# Replacements in a nanobody designed against a tRNA methyltransferase

The starting design, a 126-residue nanobody, was modelled against helices and loops of tRNA (pseudouridine(54)-N(1))-methyltransferase from *Methanospirillum hungatei* JF-1. All structures and outcomes were computed predictions, and no binding was measured.

Target sequence: MTSFTVIGHTACTDASFPLDDLPGKGGRMDLLCRAVASSLFLSHGIREDTTCDIMLLGQPHPGRIIRFDGSALRSLSPDERNIASSIKRALAIPAGKTFREAGPGLLTRKGTLADQLSEKHYAVLDESGVDIRKVATEELPDAFLLSDNRNFSDDEMELIRDIPKYSLGPAIVHADHAIVLILNEIDRRRSGWI

Starting nanobody: QVQLVETGGGLVQPGGSLRLSCTASGFTFSDSGFRWVRQAPGKGLEWLSGIYAHINLKTYADSVKGRFTISRDNAKNTLYLQMNSLQPDDTAVYFCAAYVPDPSGSPRGSYPYVYWGQGTQVTVSS

This is the structural model for those sequences.
Amino acid sequence: MTSFTVIGHTACTDASFPLDDLPGKGGRMDLLCRAVASSLFLSHGIREDTTCDIMLLGQPHPGRIIRFDGSALRSLSPDERNIASSIKRALAIPAGKTFREAGPGLLTRKGTLADQLSEKHYAVLDESGVDIRKVATEELPDAFLLSDNRNFSDDEMELIRDIPKYSLGPAIVHADHAIVLILNEIDRRRSGWI
Amino acid sequence: QVQLVETGGGLVQPGGSLRLSCTASGFTFSDSGFRWVRQAPGKGLEWLSGIYAHINLKTYADSVKGRFTISRDNAKNTLYLQMNSLQPDDTAVYFCAAYVPDPSGSPRGSYPYVYWGQGTQVTVSS
Repeated sequence: MTSFTVIGHTACTDASFPLDDLPGKGGRMDLLCRAVASSLFLSHGIREDTTCDIMLLGQPHPGRIIRFDGSALRSLSPDERNIASSIKRALAIPAGKTFREAGPGLLTRKGTLADQLSEKHYAVLDESGVDIRKVATEELPDAFLLSDNRNFSDDEMELIRDIPKYSLGPAIVHADHAIVLILNEIDRRRSGWI
Repeated sequence: QVQLVETGGGLVQPGGSLRLSCTASGFTFSDSGFRWVRQAPGKGLEWLSGIYAHINLKTYADSVKGRFTISRDNAKNTLYLQMNSLQPDDTAVYFCAAYVPDPSGSPRGSYPYVYWGQGTQVTVSS
């Protein structure tokens, strides 16, 4: 099981955003949709052992989490519009502190980064981290934290100070590309290619 | 030098309990995060529980949630794992791992160093 949490610092937290302006009125919802797609889609199917959580910290009510669970997902396609429609559907239901199902493999709750960190053992994907190629397979965690196009906030930095940080390579890449790189690293290790 | 020493392992019957200790030296214990990890014979590492330094946050793997409890005593530089309702598939070598912040203080590149103990054997058998 591989899990991702991707922080959307400005992402809209209700269903009001238009599907034709994900970067603007969606508060960079386009970045989160691409991260979901990169986490879950293969050429022919979905990664059934992968979960992607997006954290929506924009207005009106920061602190909404939407989980895409590859083991249970049905009828999702990789295009941004389809993924954003699923996000709107999840945002349209009332949420409390525990996950509530908005569809097969689509869950939502209210929560914080601390709540996410309490559920699994995370590493942070960060360009300043230790080269992941120097990390033994048995030492890799099963969960990865990424930021959107913004740096981690001061409060977020305090929460992650004692969490390992890994680099995926010399180029600084967007979250969706970082997800592809870490999944490829994991795939290669599991198949014996390294 | 950094040192982590696990103790408290041994043989226990199914349904029994053990308390593991991990005594640390050579770094600032109170600023560090910790994890308990186990390795059953012929298996990979399984991450069991973690405790964060700065927010007193605790994590548990689903396989041990409700049965195992992580705690720390900063005055004694000791990490604990209380293990209840032990079953034969809990048989493993148990390790503590420390996530020690880089003392160099680099603002941009500070990330924890990871240190491992030698492990202590837990055997659950009739």

Numbering is sequential along each chain, and residues belong to the nanobody unless assigned to the target. Tyr52, Tyr99 and Pro112 gathered around the target loop Asp162–Pro164. Leu57 lay against target Ala114, Leu117 and Ser118, while framework residues covered target His121, Glu138 and Glu139. Each variant was compared with the template, the best design up to that point.

## Variant 1

The replacements p.Ala53Ser, p.Gly109Phe, p.Tyr111Ile and p.Val114Leu gave a design expected to be a much stronger binder, which became the template. Where glycine had made no stable contact, Phe109 met target Asp126, Phe152, Met157, Ile160 and Lys165. Ser53 added a hydrogen bond to target Arg161, Leu114 reached target Glu139, and Ile111 gave up target Val130. Covering a partly hydrophobic patch plausibly helped, although no replacement was isolated.

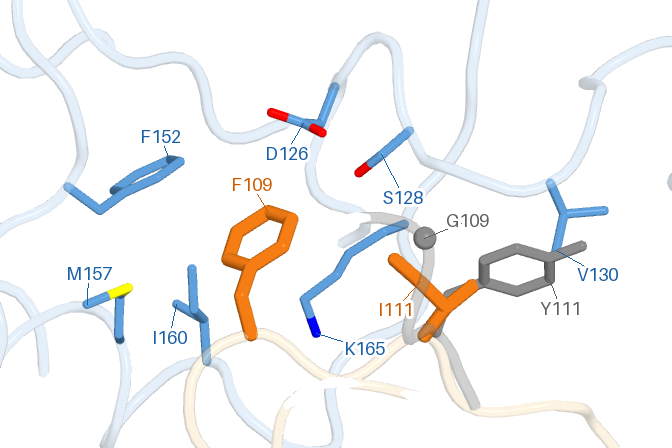
The p.Gly109Phe and p.Tyr111Ile sites (old side chains gray, new orange) near target Phe152, Met157, Ile160 and Lys165 (blue), with the old binder superimposed on the new pose. In every panel, a dashed line is a polar contact in that particular model; a bond that most other predictions lack is treated as absent in the text.

## Variant 2

With p.Tyr52Asn, p.His54Asn, p.Tyr99Gln and p.Leu114Asn, a much weaker binder was expected, and the template was kept. The two tyrosines had hydrogen-bonded to target Leu117 and His121 and rested on the target loop. Smaller polar groups may have removed that support, but no reliable pose emerged to show it.

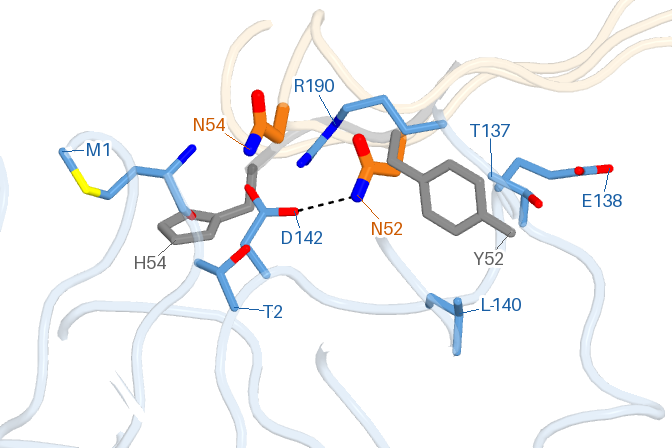
The p.Tyr52Asn and p.His54Asn sites with target Thr137, Glu138 and Leu140, the old binder superimposed on the new pose.

## Variant 3

Combining p.Ile51Arg, p.Thr59Lys and p.Tyr99Ile was also expected to yield a far weaker binder, and none was retained. Thr59 had touched target Ser118, and isoleucine could not reproduce the hydrogen bond from Tyr99 to target His121. The nanobody could not be placed with confidence, leaving the cause unresolved.

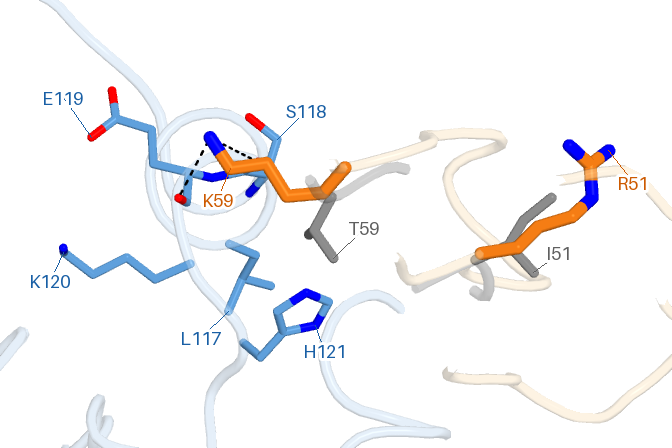
The p.Thr59Lys and p.Ile51Arg sites with target Leu117 through His121.

## Variant 4

The pair p.Ser110Pro and p.Pro112Leu was expected to make a slightly stronger binder and entered the template. Position 110 exchanged a backbone hydrogen bond to target Lys165 for packing against target Arg161. Leu112 kept proline's contacts with target Asp162 and Ile163. Arg35 gained a hydrogen bond to the backbone of target Asp162, while Gly33 and Tyr52 lost theirs to the target, a trade consistent with the small effect.

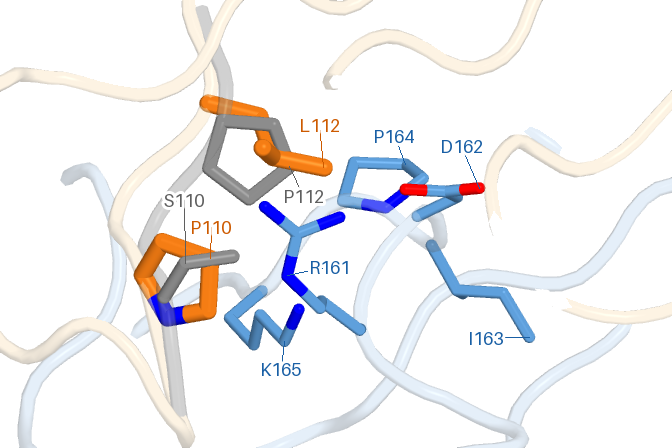
The p.Pro112Leu and p.Ser110Pro sites beside target Arg161 through Lys165.

## Variant 5

After p.Tyr52Leu and p.Lys58Thr, expected binding was about the same, so the template stood. Leu52 still touched target Asp162 but no longer target Ile163, and position 58 remained peripheral. The aromatic ring at position 52 appeared dispensable.

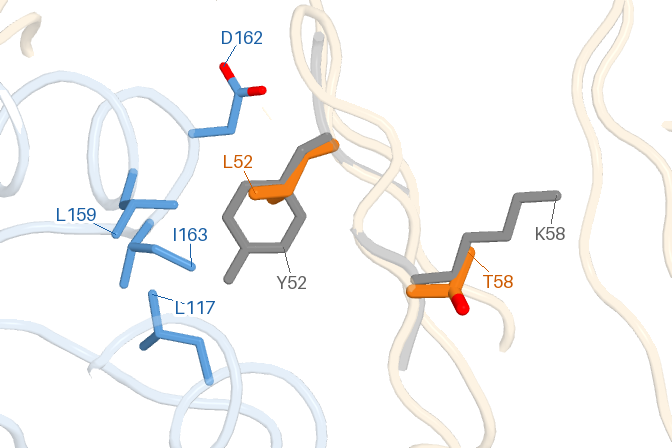
The p.Tyr52Leu and p.Lys58Thr sites with target Leu117, Asp162 and Ile163.

## Variant 6

The variant carrying p.Pro107Gly, p.Phe109Gly, p.Ile111Phe and p.Leu112Ala was expected to be a much weaker binder and was discarded. Gly109 left target Asp126, Met157, Ile160 and Lys165, and Ala112 fell short of target Ile163. Phe111 reached target Ser128 as well as Gly129, apparently too little to offset the hydrophobic packing lost from CDR3.

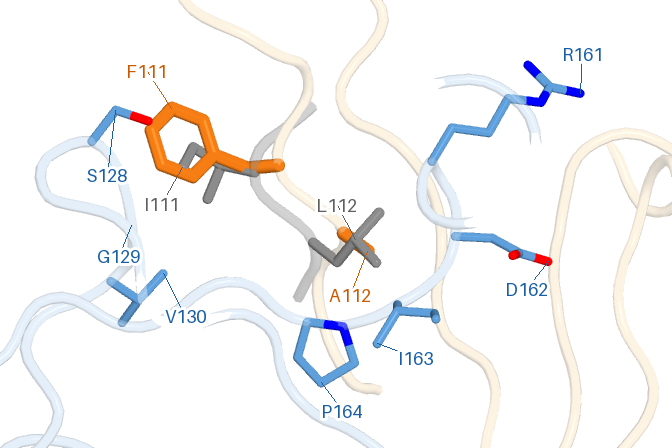
The p.Leu112Ala and p.Ile111Phe sites near target Ser128, Gly129, Asp162 and Ile163.

## Variant 7

Together, p.Ser32Lys, p.Leu57Thr and p.Lys58Asn were expected to produce a weaker binder, leaving the template unchanged. The shorter, more polar Thr57 kept target Ser118 but lost target Ala114 and Leu117. Positions 32 and 58 only grazed the target before and after, making position 57 the likeliest cause, though hydrogen bonds also shifted elsewhere.

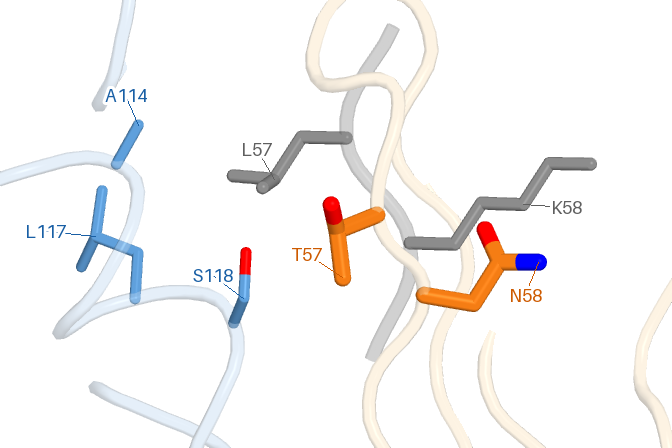
The p.Leu57Thr and p.Lys58Asn sites beside target Ala114, Leu117 and Ser118.

## Variant 8

Introducing p.Tyr52Leu, p.His54Ser, p.Ser104Gly and p.Phe109Met made little difference to expected binding, and the set was not adopted. Met109 touched the same target residues as phenylalanine, suggesting that another large hydrophobic side chain could serve. Ser54 hydrogen-bonded to the backbone of target Glu158, whereas histidine had engaged target Arg161. Tyr99 lost its hydrogen bond to target His121 without evident net cost.

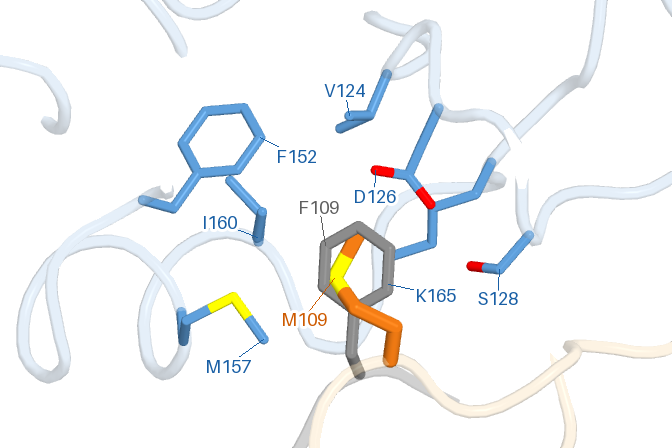
The p.Phe109Met site among target Asp126, Met157, Ile160 and Lys165.

## Variant 9

With p.Tyr52Leu, p.Asn56Gly and p.Ser104Gly, the binder was expected to be neither stronger nor weaker, and the template remained. Leu52 preserved packing against target Asp162 and Ile163, while positions 56 and 104 had no persistent contact in either form.

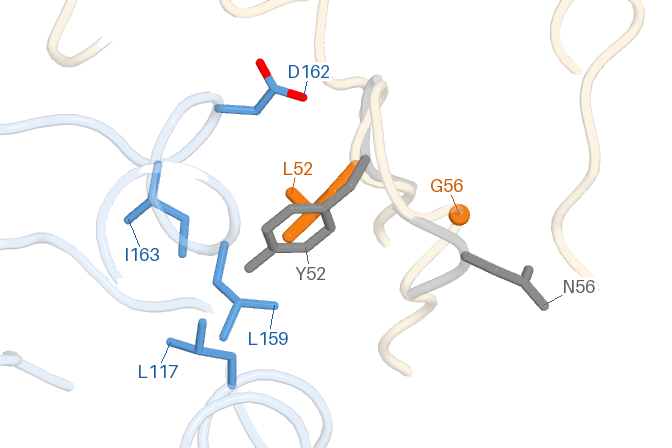
The p.Tyr52Leu and p.Asn56Gly sites with target Leu159, Asp162 and Ile163.

## Variant 10

On its own, p.Tyr99Leu was expected to give a much weaker binder, so tyrosine stayed. Leucine maintained contact with target Pro164 but lost both packing and hydrogen bonding to target His121, as did Arg35. Since variant 8 had tolerated losing the Tyr99 hydrogen bond, the ring's packing and its possible support of Arg35 may have mattered more than the hydroxyl.

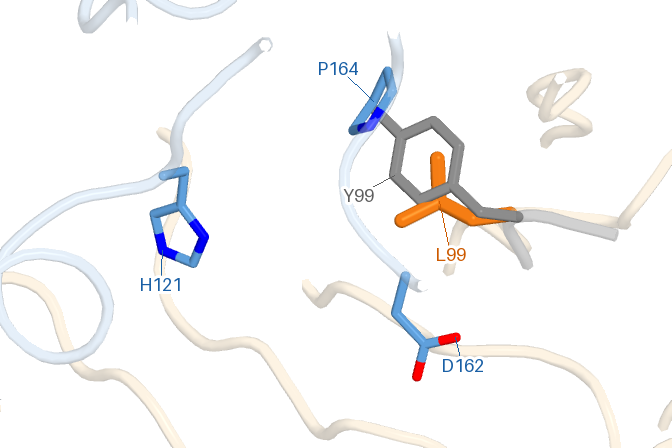
The p.Tyr99Leu site with target His121, Asp162 and Pro164.

## Variant 11

The replacement p.Pro110Glu left expected binding essentially level and was not carried forward. Despite its complementary charge, glutamate only brushed target Arg161, against which proline had rested. Arg108 formed salt bridges with target Asp126 and Glu127, perhaps balancing contacts lost by His54, Phe109 and Ile111.

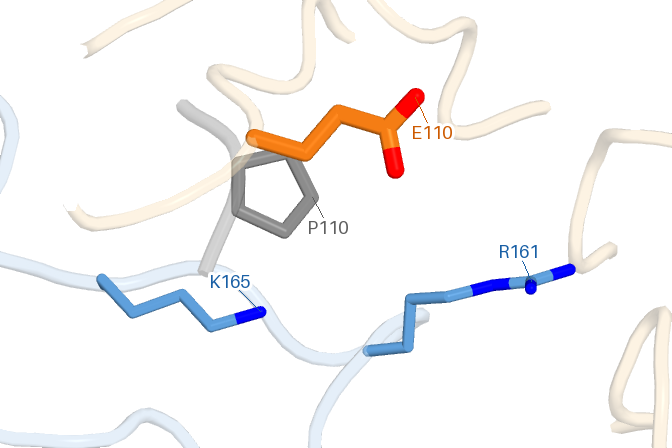
The p.Pro110Glu site near target Arg161 and Lys165.

## Variant 12

From p.Phe34Met, p.Tyr52Leu and p.Gly105Ser came a design expected to be a slightly stronger binder, and it became the template. Leu52 retained target Asp162 but lost target Ile163, and positions 34 and 105 stayed out of regular contact. Thr59 gained a hydrogen bond to the backbone of target Leu117 and contact with target Lys120, so the benefit may have been indirect.

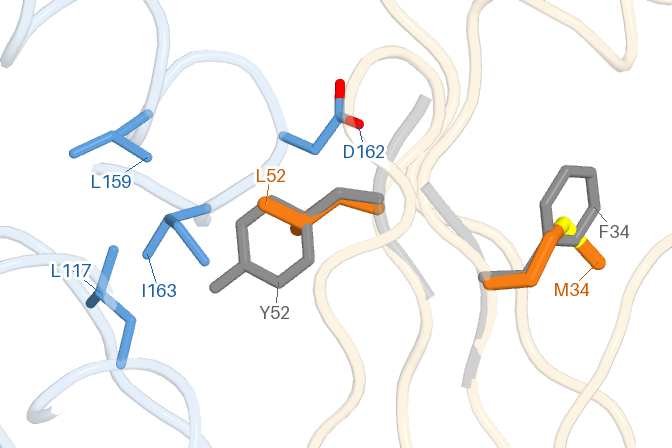
The p.Tyr52Leu and p.Phe34Met sites with target Leu117, Asp162 and Ile163.

## Variant 13

The set p.Leu52Ile, p.Ile111Asp and p.Leu114Pro was expected to make a weaker binder and was dropped. Ile52 added contacts with target Leu117 and Ile163, Asp111 remained marginal, and Pro114 still met target Glu139. These local contacts did not explain the decline, which may have reflected hydrogen bonds lost from Arg35 to target His121 and Asp162, and from Ser53 to target Asp162.

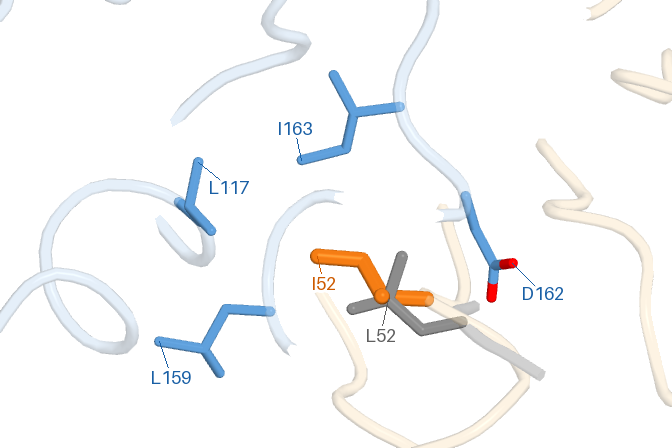
The p.Leu52Ile site among target Leu117, Leu159, Asp162 and Ile163.

## Variant 14

With p.Leu52Thr alone, a stronger binder was expected, and the replacement was kept. Threonine scarcely reached target Asp162, which leucine had lain against. However, the backbones of Asp31 and Pro107 gained hydrogen bonds to target Arg161, and Tyr60 formed a backbone-to-backbone hydrogen bond with target Ser118. Threonine may have let neighbouring segments settle more favorably.

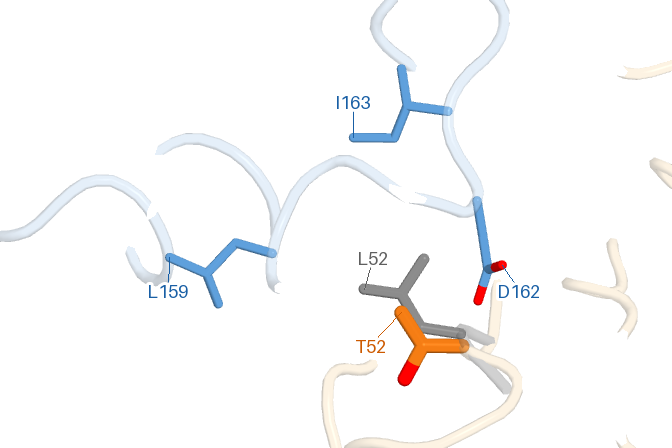
The p.Leu52Thr site beside target Leu159, Asp162 and Ile163.

## Final design and target preferences

Variant 14 was the best overall, had a confidently predicted interface and was expected to be a much stronger binder than the starting design. It carried p.Phe34Met, p.Tyr52Thr, p.Ala53Ser, p.Gly105Ser, p.Gly109Phe, p.Ser110Pro, p.Tyr111Ile, p.Pro112Leu and p.Val114Leu.

Final nanobody: QVQLVETGGGLVQPGGSLRLSCTASGFTFSDSGMRWVRQAPGKGLEWLSGITSHINLKTYADSVKGRFTISRDNAKNTLYLQMNSLQPDDTAVYFCAAYVPDPSSSPRFPILYLYWGQGTQVTVSS

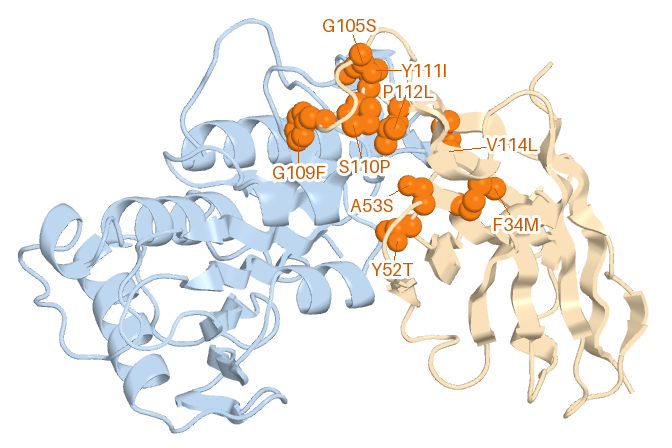
The final complex, with the target pale blue, the binder pale orange and side chains differing from the start as orange spheres.

The predictions most directly favored tyrosine at position 99, against target His121 and Pro164, and threonine over leucine at position 52. Combined replacements suggested a large hydrophobic residue at 109 for target Met157 and Ile160, leucine at 57 for target Ala114 and Leu117, and leucine at 112 for target Ile163. Around this packing, the favored designs used polar Arg35 and Ser53 to hydrogen-bond with the target's Arg161–Asp162 segment. The predictions argued against leucine at 99 and, less directly, against glutamine or isoleucine there, shortening 57, or stripping 109 and 112 down to glycine and alanine.